Designing an antibody against a loop of Neptunomonas phosphohistidine phosphatase

A tryptophan in a loop near the N-terminus is the most distinctive residue of this site on Neptunomonas phosphohistidine phosphatase, where it sits among aspartates and serines. The binder was an antibody Fv, and every structure and change in binding described here is a computer prediction rather than an experimental observation.

Target sequence, possibly a single domain: MLILMRHGEAGWDASSDRERVLTEAGIAYIDRQITHYQQSLLSIEKIISSSYARAKQTASQVHSIIPEAQWVIDDRWSPDAPLSDAIAALEEHWVDNLLVVTHQPLIGYAVPFLAEGVVHTPEPLLPGQLVVLDLLWPASASAIRLSL

Starting Fv: VH: DVQLQESGPSLVKPSQTLSLTCSVTGDSISGKFWSWIRKFPGNRLEYMGFVQNPRNLYYNPSLKSRISITRDTSKNQYYLDLNSVTTEDTATYYCANRLLYYWGQGTLVTVSA VL: DIVLTQSPATLSVTPGNSVSLSCRASQSVGSSLHWYQQKSHESPRLLIKYASKSVSGIPSRFSGSGSGTDFTLSINSVETEDFGMYFCQQSIGKLSTFGGGTKLEIK

The two are predicted to dock like this:
């Protein structure tokens, strides 16, 4: 199982994009997402996030309910990373139950690539939304989208 | 230690492009947001926009068809271009960081025939 | 757009007295409101950040309070160097906006 999650809503009171932090509304929405997807999230063995403050905050909120899960920072899932690098990061860190906390538009390219093998335009995901994928290995059209 | 300084013309004719440079010393501009602000006669302040890089910038909607903010990290400078100016664009122009802790001295630009 | 309304437009005060300047936002800005001083021929100077947080190098006679829509800058025992313009600024979104200012002048 792979879960791809976009970071929560972040503010603009920051000296750089890397330092943008979650809003109060963003934090609250991530808490609701954790409650709604709790069974799937409780099975996660490893979390990958970018080094961006908003992604680390989102990952930290999820990690609080699975403190035994390994947490890895990999900027191949940063906002400007090419999809090929993001897939290579999945291959390097692959475990049966993996969560990635990342950014639009990268996440919007990754989901349809893994599920349908298509990369036309990025699939829209709102801040804090996630997709649950059933797959054995991160390859083109290797995944089935799960409705949980 | 961060210092900002505006440079450019003090007089621009209507319909021309107003072009200003902000020179930054004491820090690198790379990886950070940098702003332009203007103050009109009568003390009204207007936030014009910010830039970090071509994928990460913002323009005030009141200006978006006329404004461009760019940067050159090798010179440690960022730039304002305001197209099709009118006398209503007469103001003191400031460069500043995103959080507005550090401001340039300001440069008065007069738009007049 | 978030409109910031400052009052009064002009405030006359005798040095040594205390004053309060008001800023009202048209919608909630949380604590993302900041106060600036601008003297003649100078750039704006940050006095108070995030409604009430102190700024290094600013005299302790300056303090701020409020949240949401109603904010106050207080100056205890006004000194002669305090005369000038005072602006509030909100930063909750990408578009910052400023108040129209309060002129603090000698009575």
């Amino acid at each position: 199982m792979l879960i791809l999650m976009r970071h929560g809503e972040a503010g603009w009171d920051a000296s750089s994009d890397r330092e943008r932090v979650l809003t109060e509304a963003g934090i609250a929405y991530i808490d609701r997402q954790i409650t709604h997807y709790q069974q799937s999230l409780l099975s996660i063995e490893k979390i990958i996030s970018s080094s961006y403050a908003r992604a680390k905050q989102t990952a930290s909120q999820v990690h609080s309910i699975i403190p035994e899960a390994q947490w890895v920072i990999d900027d191949r899932w940063s906002p400007d990373a090419p999809l090929s690098d993001a897939i290579a990061a999945l291959e390097e860190h692959w475990v049966d139950n993996l969560l990635v906390v990342t950014h639009q538009p990268l996440i919007g390219y990754a989901v349809p690539f893994l599920a349908e093998g298509v990369v036309h335009t990025p699939e829209p995901l709102l801040p804090g939304q996630l997709v649950v994928l059933d797959l054995l290995w991160p390859a083109s059209a290797s995944a089935i989208r799960l409705s949980l | 230690d961060v210092q900002l300084q505006e440079s450019g013309p003090s007089l621009v004719k209507p319909s021309q492009t107003l072009s200003l440079t902000c020179s930054v010393t004491g820090d690198s501009i790379s990886g950070k947001f940098w702003s332009w602000i203007r103050k009109f006669p009568g003390n009204r302040l207007e936030y014009m926009g910010f830039v970090q890089n071509p994928r990460n910038l913002y323009y005030n909607p009141s200006l978006k068809s006329r404004i461009s903010i760019t940067r050159d990290t090798s010179k440690n400078q960022y730039y304002l271009d305001l197209n099709s100016v009118t006398t209503e664009d007469t103001a003191t122009y400031y460069c500043a960081n995103r959080l507005l802790y550090y401001w340039g001295q300001g440069t008065l630009v007069t738009v007049s025939a | 757009d978030i409109v910031l309304t400052q009052s009064p437009a002009t405030l006359s005060v005798t040095p040594g007295n205390s004053v309060s300047l008001s800023c009202r936002a048209s919608q909630s800005v949380g604590s993302s409101l900041h106060w600036y001083q601008q003297k003649s021929h100078e750039s704006p100077r940050l006095l108070i950040k995030y409604a009430s947080k102190s700024v290094s190098g600013i005299p302790s006679r300056f303090s701020g309070s409020g949240s949401g829509t109603d904010f106050t800058l207080s100056i205890n025992s006004v000194e002669t160097e305090d005369f000038g313009m005072y602006f509030c600024q909100q930063s909750i979104g990408k578009l910052s906006t400023f108040g129209g200012g309060t002129k603090l002048e000698i009575k």

Numbering runs sequentially along each chain, with no antibody scheme. At the start, the target's tryptophan, W12, lay against heavy-chain F33 and F50 and light-chain K94, while the neighboring D13 took hydrogen bonds from light-chain S32 and S91. Each mutant was compared with the parent, meaning the best design up to that point.

Heavy-chain N56K, in CDR-H2, scored above the starting design and became the parent. The asparagine had hydrogen-bonded to target D17 and rested against it. Lysine still lay against D17 and formed a salt bridge with it, despite coming near target R20 and R54. Either the charge or the longer side chain could have helped.

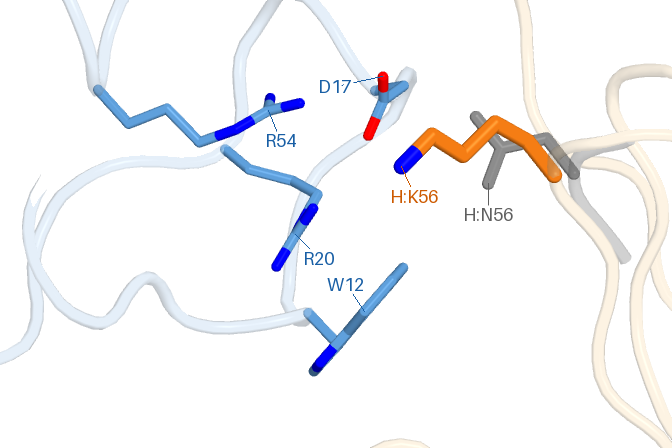
Heavy-chain N56K, with the old side chain in gray, the new one in orange, and target W12, D17, R20 and R54 in blue. Throughout, dashed lines are the polar contacts of just the one model drawn; only those that persist from model to model count as bonds in the text.

Heavy-chain F33L, in CDR-H1, scored far below the parent. The phenylalanine had touched target W12, S15, S16, D17 and R20. Leucine kept the backbone hydrogen bond to S15 but reached only the two serines. Heavy-chain K56 picked up contact with W12, yet this apparently could not replace a broad aromatic face.

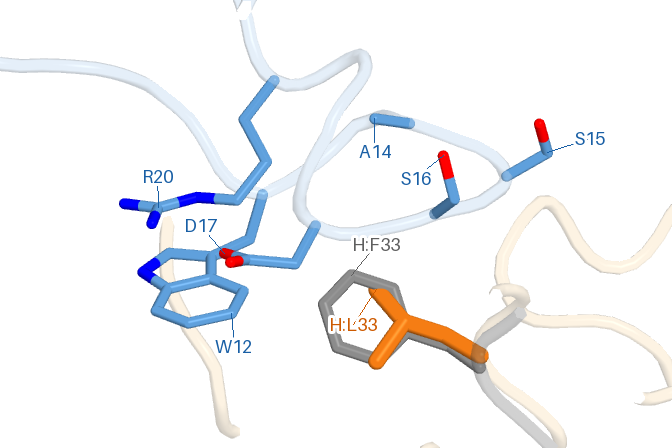
Heavy-chain F33L with target W12, A14, S15, S16, D17 and R20.

With heavy-chain R55E, the mutant scored below the parent. This CDR-H2 arginine had formed a salt bridge with target D80, whereas glutamate found no lasting partner. Replacing a complementary charge with a like one was the probable cost.

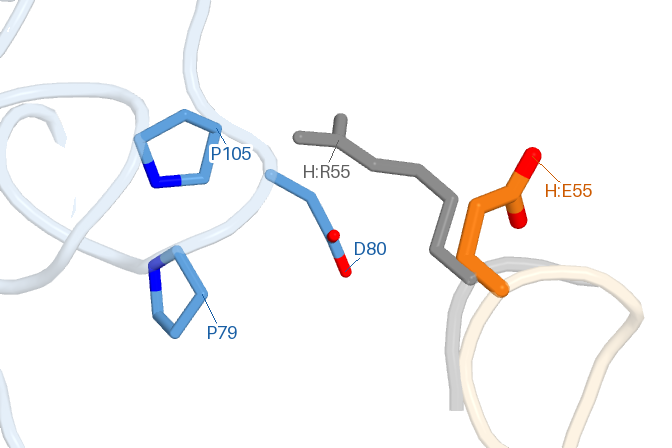
Heavy-chain R55E with target P79, D80 and P105.

Light-chain G30E+I92L+G93A scored above the parent, and all three edits were carried forward. Positions 30 and 92 had made no stable contact before. Now E30, in CDR-L1, lay against target T23 and E24 and hydrogen-bonded to the backbone of E24 and A25. Exposed amides at the start of a helix suit a carboxylate, which may have offset the nearby negative charge of E24.

In light-chain CDR-L3, L92 touched target T23 and made a backbone hydrogen bond with W12, while A93 only grazed W12, as glycine had. Heavy-chain R98 also settled against W12, and the hydrogen bonds around target D13 rearranged. The gain could not be assigned to any one edit.

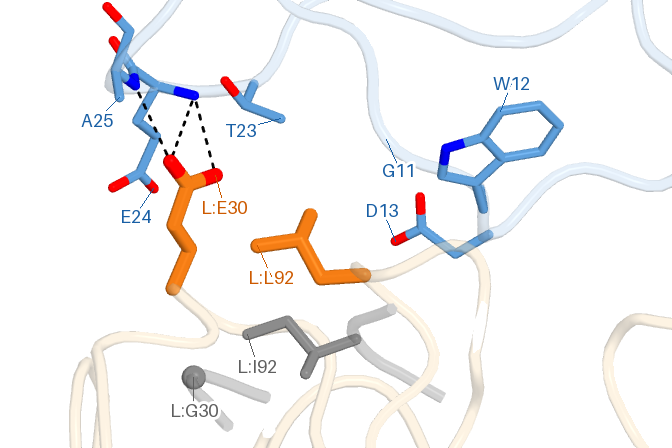
Light-chain G30E and I92L with target G11, W12, D13, T23, E24 and A25.

Heavy-chain K56L scored about level with the parent, so lysine stayed. Leucine still lay against target D17 without the salt bridge, and light-chain L92 lost touch with target T23. This suggested that packing against D17 mattered more here than pairing with its charge.

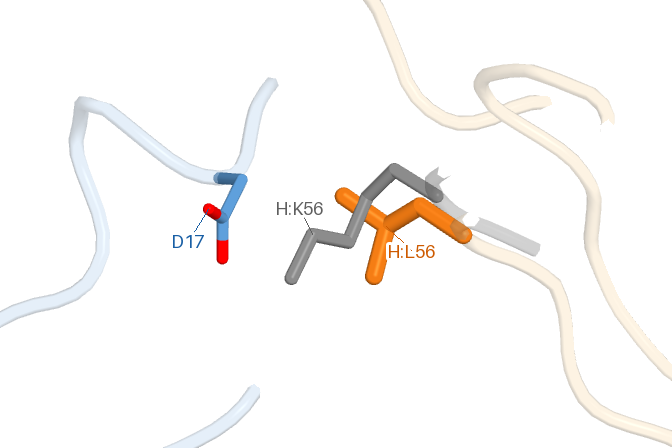
Heavy-chain K56L with target D17.

Heavy-chain R98N, in CDR-H3, scored far below the parent. Arginine had both hydrogen-bonded to the backbone of target W12 and packed against that residue. Asparagine bonded to the backbone of W12 and A14 but lost the packing, so hydrogen bonds alone seemed insufficient.

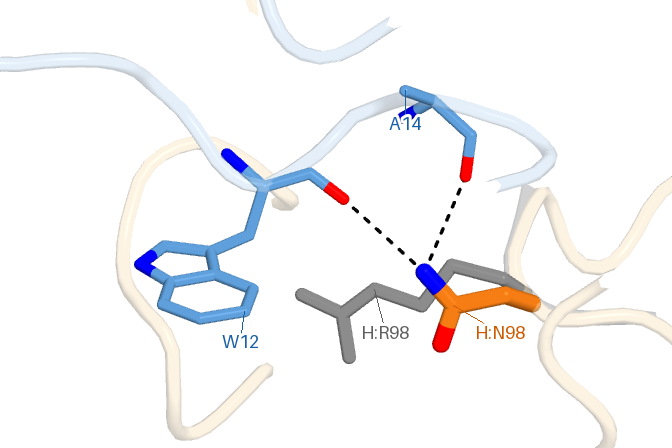
Heavy-chain R98N with target W12 and A14.

At the same position, heavy-chain R98F also scored far below the parent. Phenylalanine kept the packing on target W12 but could not donate the hydrogen bond. Contacts shifted elsewhere too, including a new salt bridge from heavy-chain K56 to target D80. Arginine probably suited this spot because it offered both packing and a donor, and its positive charge may have helped beside an acidic loop.

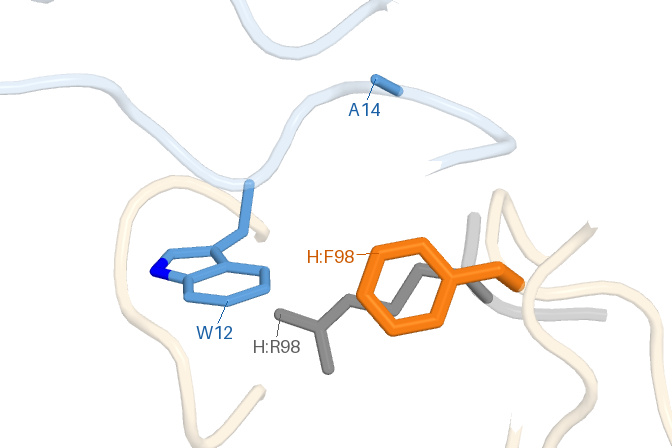
Heavy-chain R98F with target W12 and A14.

The heavy-chain K32Q mutant scored far below the parent, and its pose could not be predicted reliably. This CDR-H1 lysine had only brushed target S15 and S16, so its contacts did not explain the drop. A role in loop shape or overall charge was possible.

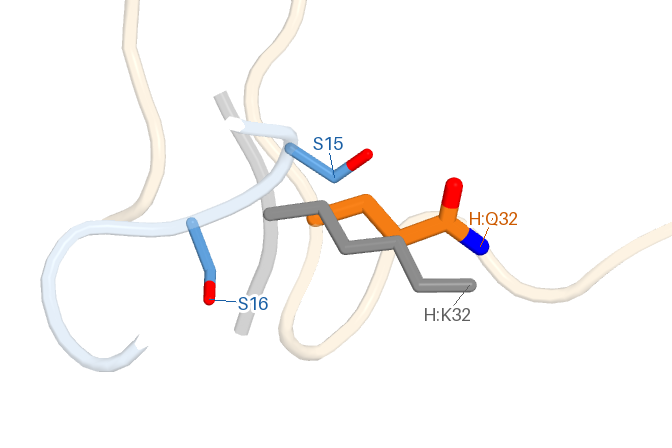
Heavy-chain K32Q, laid onto the parent's pose, with target S15 and S16.

Heavy-chain G31K with light-chain E30G+A93G scored below the parent. Heavy-chain position 31 and light-chain position 93 stayed marginal, skimming target S16 and W12 respectively. Glycine at light-chain 30 gave up every contact with target T23, E24 and A25, and heavy-chain R98 stopped packing on W12. Losing the glutamate was a plausible cause, though this mutant did not isolate it.

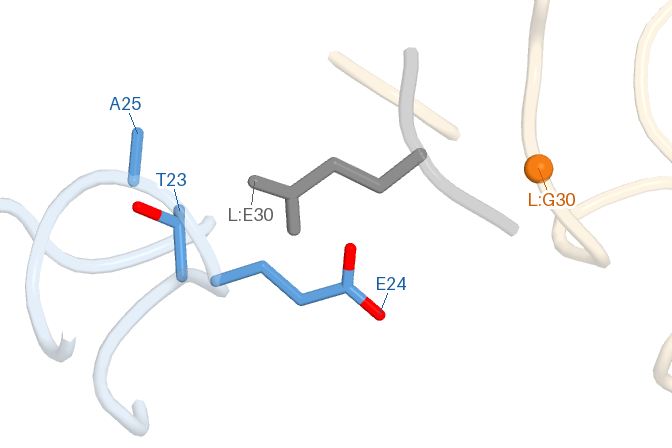
Light-chain E30G with target T23, E24 and A25.

Light-chain S91G, in CDR-L3, scored above the parent and replaced it. Glycine kept the backbone hydrogen bond to target D13 and gave up the serine's packing there. Meanwhile light-chain H34 gained a hydrogen bond to D13, and heavy-chain L99 reached target S15. Removing the side chain may have let the aspartate settle more closely among its partners.

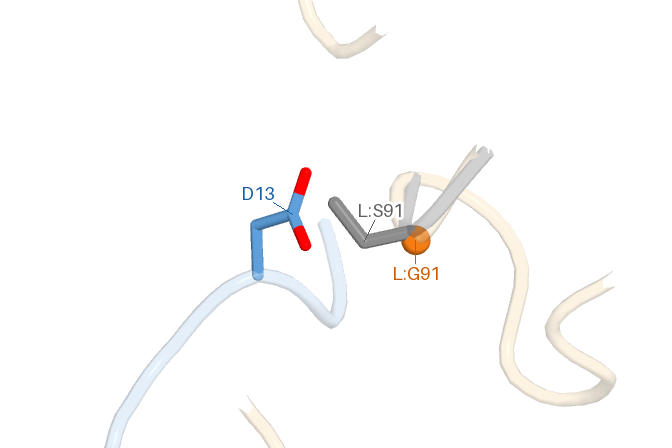
Light-chain S91G with target D13.

Heavy-chain L99K, in CDR-H3, scored much the same as the parent and was not kept. Lysine covered target D13, A14 and S15 just as leucine had, presumably with its hydrocarbon stem. It made no salt bridge, and light-chain S32 lost its hydrogen bond to D13.

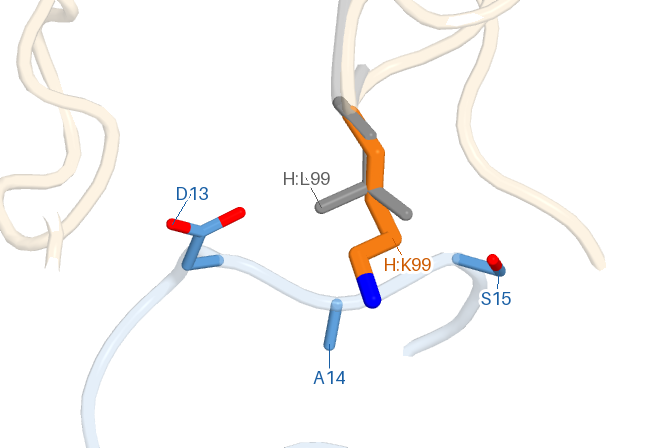
Heavy-chain L99K with target D13, A14 and S15.

On its own, light-chain E30L scored far below the parent. Leucine touched only target E24, losing the glutamate's hydrogen bonds to the E24 and A25 backbone. Both it and light-chain L92 lost contact with target T23. Those backbone bonds seemed to be worth much more than relief from the like charge of E24.

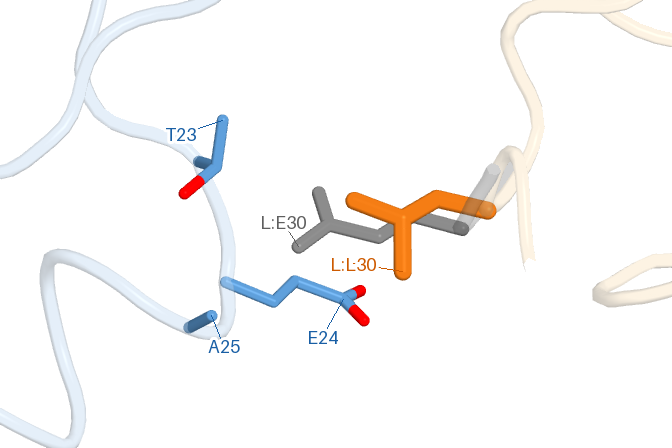
Light-chain E30L with target T23, E24 and A25.

For heavy-chain F33K, the mutant scored far below the parent and had no dependable pose, so its contacts could not be read. As with leucine, the likely problem was losing the ring that spanned the target from W12 to R20.

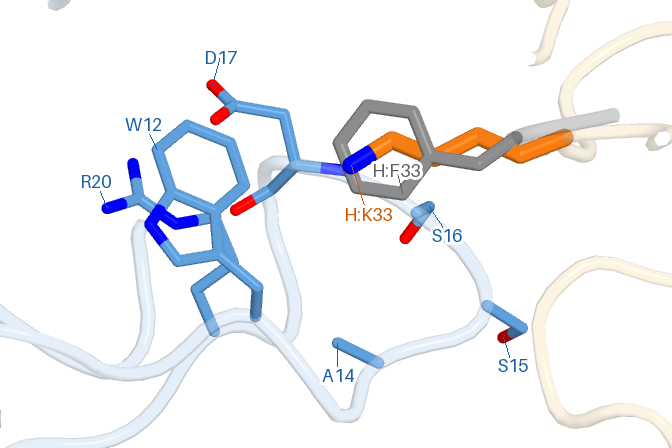
Heavy-chain F33K with target W12, A14, S15, S16, D17 and R20.

Heavy-chain G31S, in CDR-H1, scored on a par with the parent, which was retained. Serine, like glycine, hardly reached target S16, consistent with a position at the rim of the interface.

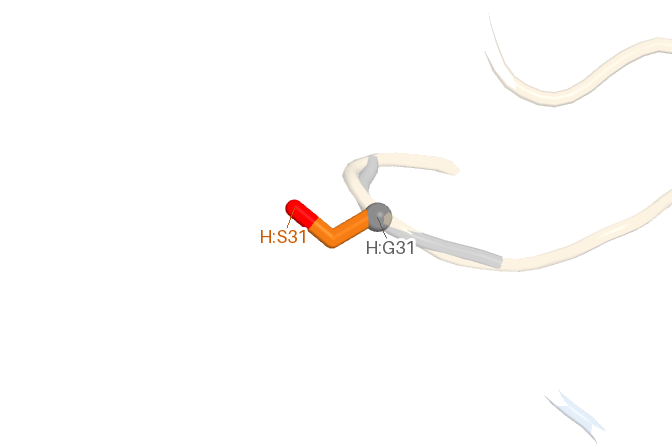
Heavy-chain G31S, with no target residue near enough to be drawn.

Heavy-chain L99I with light-chain E30W+H34N scored below the parent. Isoleucine kept target D13 and A14 but lost S15. Tryptophan rested on target E24 and A25 without the glutamate's hydrogen bonds. Asparagine lost the histidine's bond and packing with D13, and light-chain Y50 stopped packing there too. Any of these losses could have contributed.

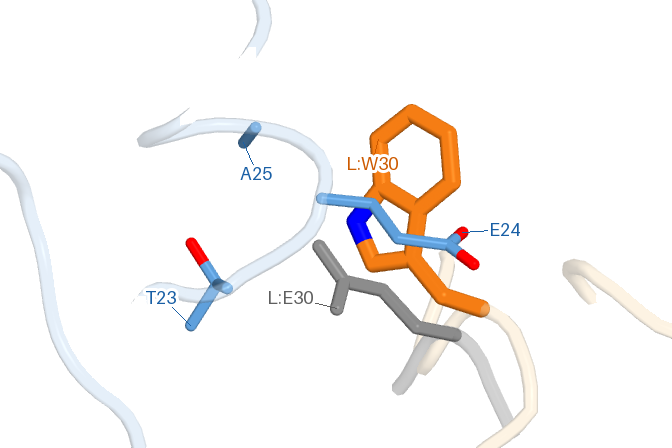
Light-chain E30W with target T23, E24 and A25.

The best design overall carried heavy-chain N56K and light-chain G30E+S91G+I92L+G93A. It scored far above the start in predicted binding, with a confidently modelled interface.

Final Fv: VH: DVQLQESGPSLVKPSQTLSLTCSVTGDSISGKFWSWIRKFPGNRLEYMGFVQNPRKLYYNPSLKSRISITRDTSKNQYYLDLNSVTTEDTATYYCANRLLYYWGQGTLVTVSA VL: DIVLTQSPATLSVTPGNSVSLSCRASQSVESSLHWYQQKSHESPRLLIKYASKSVSGIPSRFSGSGSGTDFTLSINSVETEDFGMYFCQQGLAKLSTFGGGTKLEIK

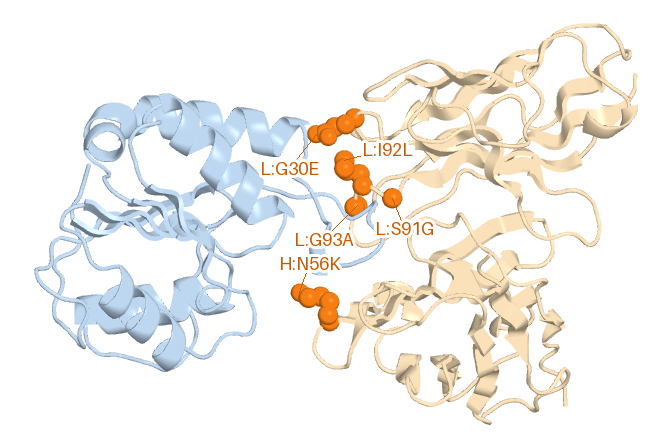
The final complex, with the target in pale blue, the binder in pale orange, and side chains that differ from the start as orange spheres.

For this target, the predictions favored a close fit around the loop from W12 to D17. That meant an aromatic ring at heavy-chain 33 and an arginine at heavy-chain 98 that both packs on W12 and bonds to its backbone. Target D13 was best served by glycine at light-chain 91, with hydrogen bonds from light-chain S32, H34 and Y50. Toward the edges, the predictions favored glutamate at light-chain 30 against the backbone of target E24 and A25, arginine at heavy-chain 55 facing target D80, and lysine at heavy-chain 32 for reasons that stayed unclear.

Heavy-chain 56 and 99 accepted either lysine or leucine, and heavy-chain 31 accepted glycine or serine. The changes to avoid, by these predictions, were removing the ring at heavy-chain 33, keeping only half of the arginine's role at heavy-chain 98, replacing heavy-chain K32 with glutamine, pointing an acid at target D80, and trading the light-chain 30 carboxylate for a hydrophobic side chain.